Target, a helix-hairpin-helix domain-containing protein from Odoribacteraceae: MLVKINKPLKGYGYFGGETAELPDDVAAKFINSGAAIMIQKTEGGEDDNTLPEDLPMRDLLYENGYESVEQILDAKETLTDVKGIGNASACRIIEFCGNYEG

Starting design, a 79-residue minibinder: SKKRVLRFLKKKLRKLMKEVRDEQKFKLRLTRLLINFMKRQGASKKLIRKYRRIFMRQKSPREDAEDIVENFVIRYMNQ

Here is the predicted structure of the unmutated complex.
Amino acid sequence: MLVKINKPLKGYGYFGGETAELPDDVAAKFINSGAAIMIQKTEGGEDDNTLPEDLPMRDLLYENGYESVEQILDAKETLTDVKGIGNASACRIIEFCGNYEG
Amino acid sequence: SKKRVLRFLKKKLRKLMKEVRDEQKFKLRLTRLLINFMKRQGASKKLIRKYRRIFMRQKSPREDAEDIVENFVIRYMNQ
Repeated sequence: MLVKINKPLKGYGYFGGETAELPDDVAAKFINSGAAIMIQKTEGGEDDNTLPEDLPMRDLLYENGYESVEQILDAKETLTDVKGIGNASACRIIEFCGNYEG
Repeated sequence: SKKRVLRFLKKKLRKLMKEVRDEQKFKLRLTRLLINFMKRQGASKKLIRKYRRIFMRQKSPREDAEDIVENFVIRYMNQ
């Protein structure tokens, strides 16, 4: 059974946000507990940088594991903790992301 | 051994839980902790990028922290 994992599956080596093929009885257990959701398709991981081309410090953000505008905005208070991002750069990044429409 | 590595990482994790209350800052610090461990073990850049993306995707890293560390040891040390 193909599932999307909502939270780390203790003892199974899977993390939240992953897609996994699990035995049907194991998958049913996690679906019933709310730890996973049944899905029909696998979305493969890609190494391509999907961040907007005009995003300030785009490559640095991608290198540090930021893959979407939403993810960056969720972390807006901590952007300066990333080596190479100062206050001015963080402000430009946040302003760009806040005005970004897709 | 897996047990010794797990004990080591859990000790570091407990210290981090006391030091960092912000979820996003905690996620960044936990990610650095686990990635630095992988680097000391000689992990390839490709493997490091894969795990960094996994760790940075976690939505509730403080709540899930022990499960993240345990699952990391299980999965990484079985590769």

The site had two parts. Binder helices 2 and 3 lay against an acidic, largely helical target surface from Tyr62 to Asp81, while helix 4 and part of helix 3 covered the glycine-rich target loop around Phe15. All structures and binding effects here were computed, and no binder was made or assayed. Each mutant was compared with its parent, the best design up to that point.

K25Q+P61F changed Lys25, which rested on target Thr78, and Pro61, a loop residue without a stable contact. The mutant underperformed in silico and could not be placed reliably. Losing a positive charge near an acidic surface, or the proline's rigidity, may have mattered.

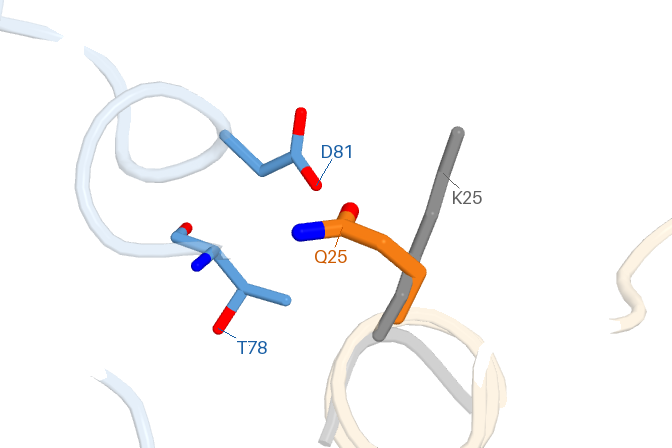
K25Q overlaid on the parent's pose near Thr78 and Asp81, with the old side chain gray, the new one orange and target residues blue. Each close-up shows one of several predicted models, with close polar atoms joined by dashes; a bond that most other predictions lack is treated as absent in the text.

F26L+S44P altered a helix 2 phenylalanine and a loop serine, neither in steady contact with the target. It came out behind in the prediction, with an uncertain pose. Interface contacts did not explain this; the binder's own fold may have suffered.

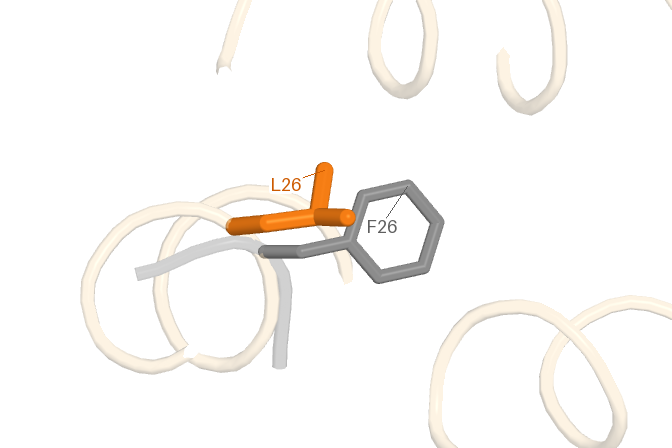
F26L overlaid on the parent's pose, with no target residue near enough to draw.

D22N+L28A replaced loop residue Asp22, which grazed target Thr78, and Leu28, which packed against target Asp81. This mutant outperformed the parent in silico and took its place. Asn22 grazed target Asp74, Ala28 sat on Thr78, and binder Arg32 traded a backbone hydrogen bond to Asp81 for a salt bridge. Less negative charge and less bulk probably let helix 2 settle against the acidic surface.

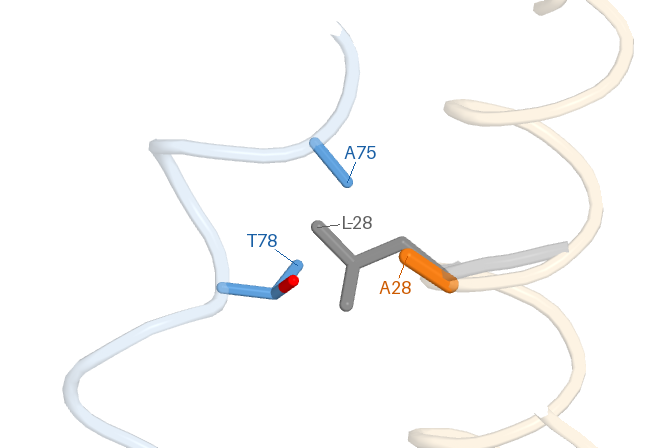
L28A beside target Ala75 and Thr78, with the old binder overlaid on the new pose.

In K25A+K27H, Lys25 had been brushing target Asp74 and Glu77, and Lys27 target Gln71. The prediction put the mutant far behind, without a dependable pose. Even lightly touching lysines may have supplied useful attraction to this acidic region.

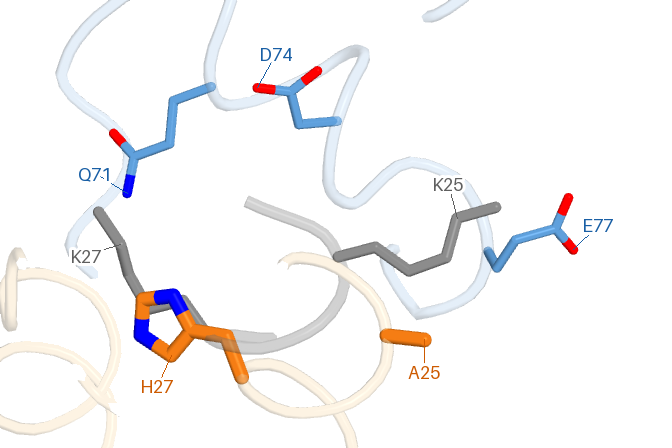
K25A and K27H near target Gln71, Asp74 and Glu77.

R53N+R57Y+N71F removed three hydrogen bonders. Arg53 bonded to the backbone of target Glu63, Arg57 to that of Tyr62 while pairing with Glu67, and Asn71 to those of Leu9, Gly11 and Tyr14. It underperformed badly in silico, and no clear binding mode emerged. Both parts of the site probably lost anchors, since phenylalanine cannot reproduce an amide's hydrogen bonds and neither arginine replacement is charged.

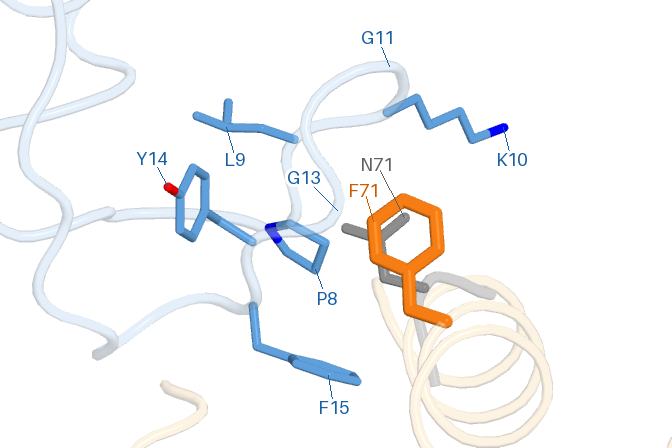
N71F against the target loop from Pro8 to Phe15.

K25Q+R52F+I54E changed Lys25, still near target Asp74 and Glu77; Arg52, hydrogen-bonded to target Asn64 and the Asp81 backbone; and Ile54, packed on target Phe15. The mutant came out far behind in the prediction, its placement unresolved. Losing Arg52's bonds and pressing a carboxylate against an aromatic ring were both plausible costs.

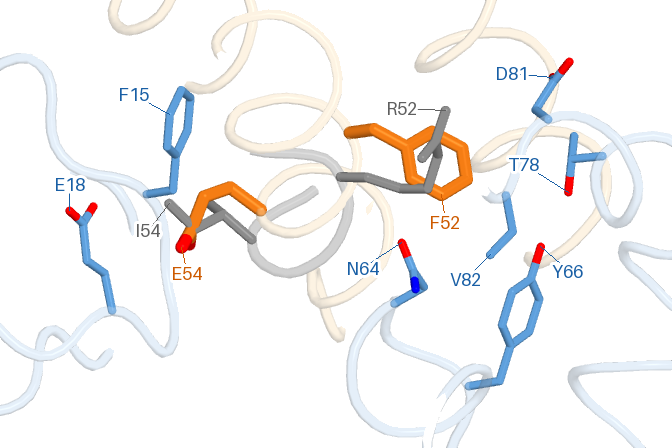
R52F and I54E among target residues including Phe15, Glu18, Asn64 and Asp81.

K25L+R49T exchanged the same lysine, along with Arg49, which formed a salt bridge with target Glu63. It came out ahead in the prediction and became the parent. Leu25 packed on target Ala75 and Glu77, Thr49 on Glu63, and Asn22 closed onto Asp74. Closer packing apparently made up for the charges, so neither was indispensable.

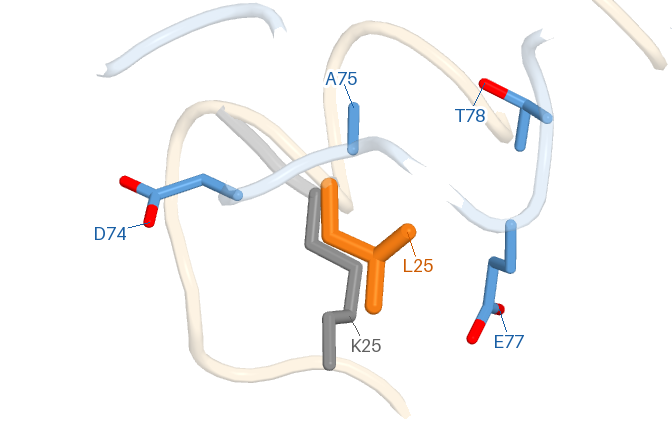
K25L beside target Asp74, Ala75, Glu77 and Thr78.

R52E+E63R reversed the charges of Arg52, which held target Asn64, Asp81 and Val82, and binder Glu63, which paired with target Lys7. In silico it underperformed by a wide margin and found no convincing pose. Each new side chain would probably have faced a like charge.

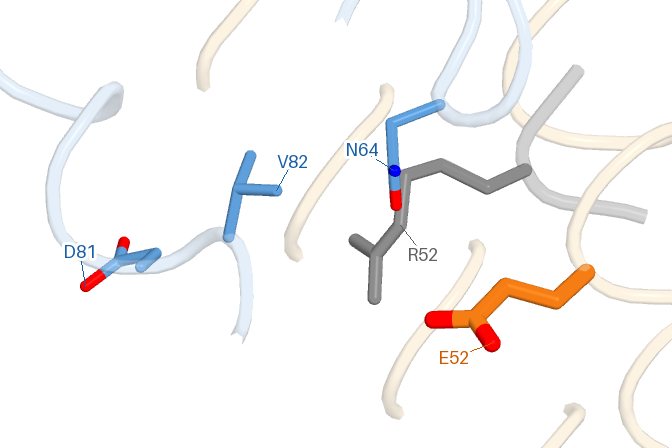
R52E near target Asn64, Asp81 and Val82.

N22T+R32K+T49K involved Asn22, lying on target Asp74; Arg32, salt-bridged to Asp81; and Thr49, lying on Glu63. This mutant fell far behind in the prediction, with no trustworthy pose. Lysine kept the charge at 32, so arginine's broader hydrogen-bonding group may have mattered, though the other mutations could equally have been responsible.

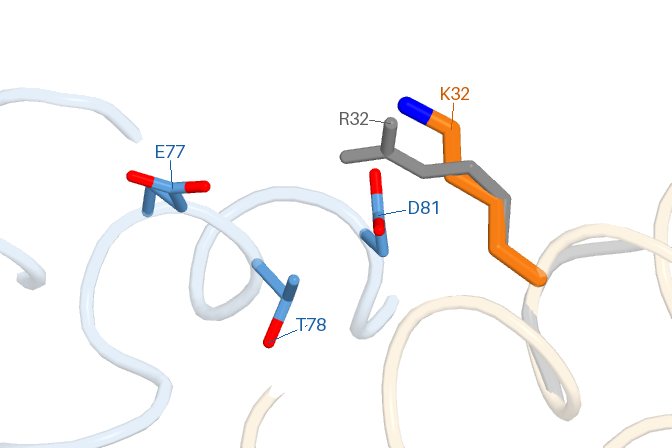
R32K near target Glu77, Thr78 and Asp81.

M56I+D64Y replaced Met56, which lay across target Gly65 and Tyr66 with a backbone hydrogen bond to Gln71, and Asp64, which met target Lys7 and Pro8. It strongly underperformed in silico, leaving the pose uncertain. Branched isoleucine may have fitted poorly where flexible methionine had lain, or tyrosine may have crowded the target loop.

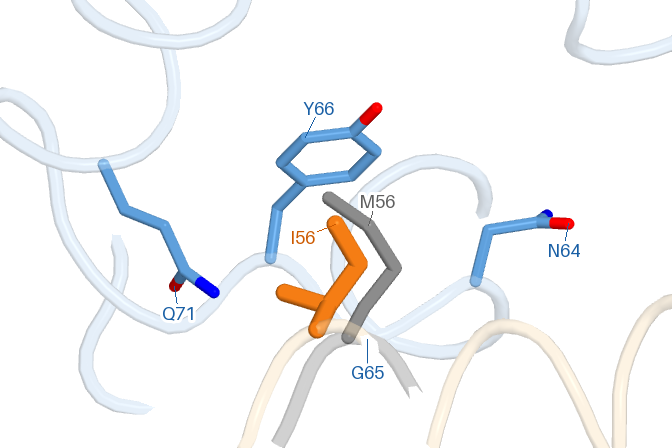
M56I beside target Asn64, Gly65, Tyr66 and Gln71.

L13A+L25K changed Leu13, in helix 1 without a steady contact, and Leu25, packed on target Ala75 and Glu77. It came out about level in the prediction, and the parent was kept. Ala13 stayed off the interface and Lys25 only skimmed target Asp74. Position 25 seemed to accept either charge or packing.

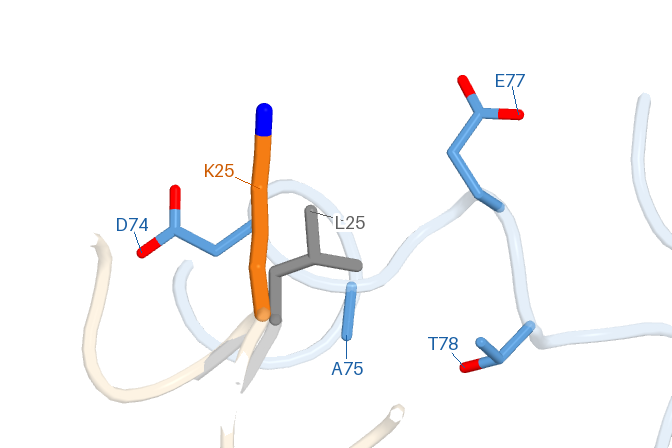
L25K near target Asp74, Ala75, Glu77 and Thr78.

D67L+I68N altered neighbours in helix 4: Asp67 packed on target Pro8 and Lys10, and Ile68 on Phe15. The mutant outperformed its parent in silico and was carried forward. Both new residues kept those partners, and binder Tyr51 also reached Phe15. Leucine probably suited the proline ring and the lysine's hydrocarbon stem, while asparagine may have made room around Phe15.

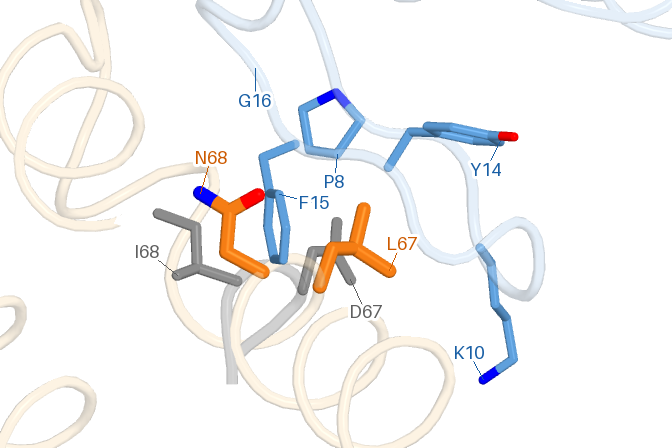
D67L and I68N against target Pro8, Lys10 and Phe15.

N22K+A28L changed Asn22, by then hydrogen-bonded to target Asp74, and Ala28, resting on Thr78. It came out well behind in the prediction. Lys22 held no stable contact, and although Leu28 still met Thr78, binder Gln24, Leu25 and Arg32 all lost packing. The larger residue may have propped helix 2 away, but positions 22 and 28 were never varied separately.

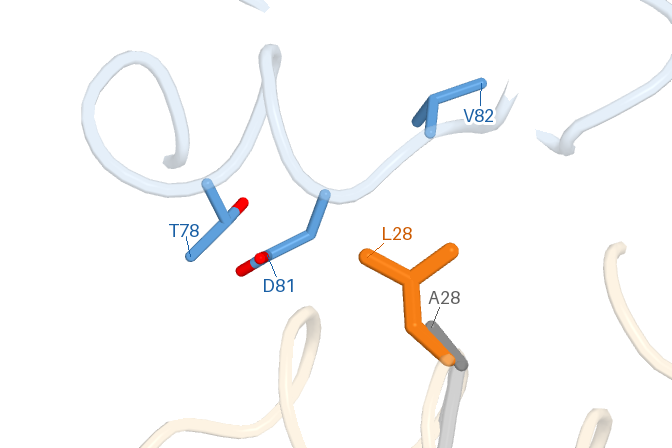
A28L near target Thr78, Asp81 and Val82, with the old binder overlaid on the new pose.

K12E+D64E+Y76F replaced Asp64, which touched target Lys7 and Pro8, plus Lys12 and Tyr76, which had no lasting contacts. This mutant came out ahead in the prediction and became the parent. Phe76 joined the packing on target Phe15, Glu64 retained only Pro8, and Glu12 stayed clear. Binder Tyr51 gained a hydrogen bond to target Glu18, and Arg32 one to the Glu77 backbone. These additions apparently outweighed lost salt bridges to target Lys7 and Glu67.

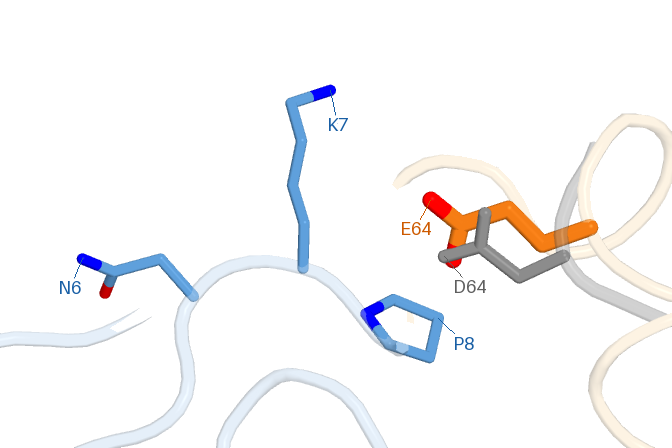
D64E beside target Asn6, Lys7 and Pro8.

R53L+N71Y changed Arg53, bonded to the backbone of target Glu63, and Asn71, bonded to the target backbone at Leu9 and from Gly11 to Tyr14. It underperformed heavily in silico. Leu53 made only glancing contact, and Tyr71 kept backbone bonds to just Leu9 and Gly11. The compact amide probably fitted this loop better than a ring could.

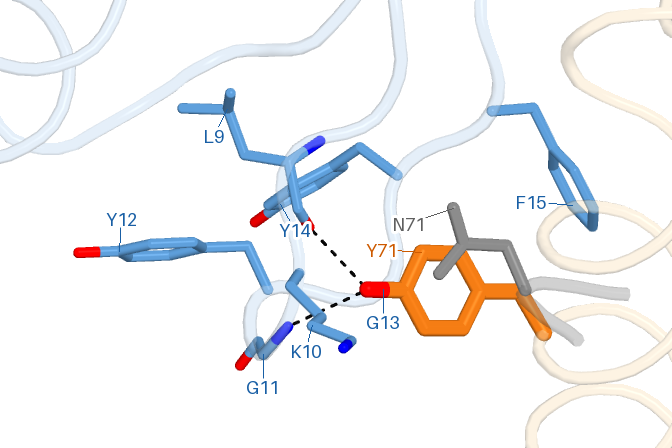
N71Y against the target loop from Leu9 to Phe15.

R32K+N68F exchanged Arg32, which engaged target Asp81 and the Glu77 backbone, and Asn68, which sat on target Phe15. The prediction left it far behind. Lys32 kept the salt bridge but not the backbone bond. Phe68 still touched Phe15, yet binder Asn71 lost its bonds to target Leu9 and Gly11, suggesting that the added bulk displaced helix 4.

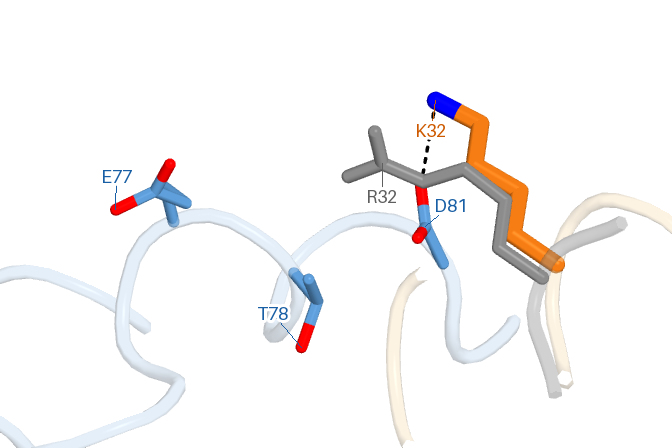
R32K beside target Glu77, Thr78 and Asp81.

The best design carried K12E+D22N+K25L+L28A+R49T+D64E+D67L+I68N+Y76F. It far outperformed the starting design in silico, with a confidently modelled interface.

Final design: SKKRVLRFLKKELRKLMKEVRNEQLFKARLTRLLINFMKRQGASKKLITKYRRIFMRQKSPREEAELNVENFVIRFMNQ

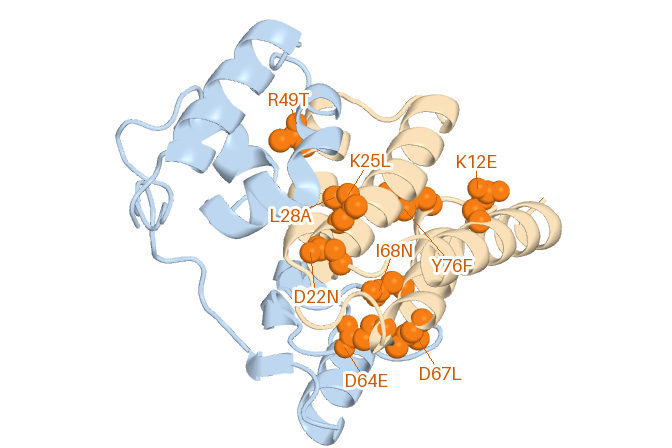
The final complex, with the target pale blue, the binder pale orange and side chains that differ from the start as orange spheres.

Every mutant combined mutations, so single-position preferences remained inferences. At the target loop, the predictions favored binder Asn71 bonding to the exposed backbone, Leu67 over Pro8 and Lys10, and a nonpolar cluster of Tyr51, Ile54, Phe55, Phe72 and Phe76 around Phe15. On the acidic surface, they favored binder arginines at 32, 52, 53 and 57, all reaching target backbone, with flexible Met56, neutral Asn22 and small Ala28. Position 25 accepted leucine or lysine, and the salt bridges from 49 and 64 were dispensable. The predictions argued against aromatic rings at 68 or 71, bulk at 28, acids at 52 or 54, and replacing the anchoring arginines, even with lysine at 32.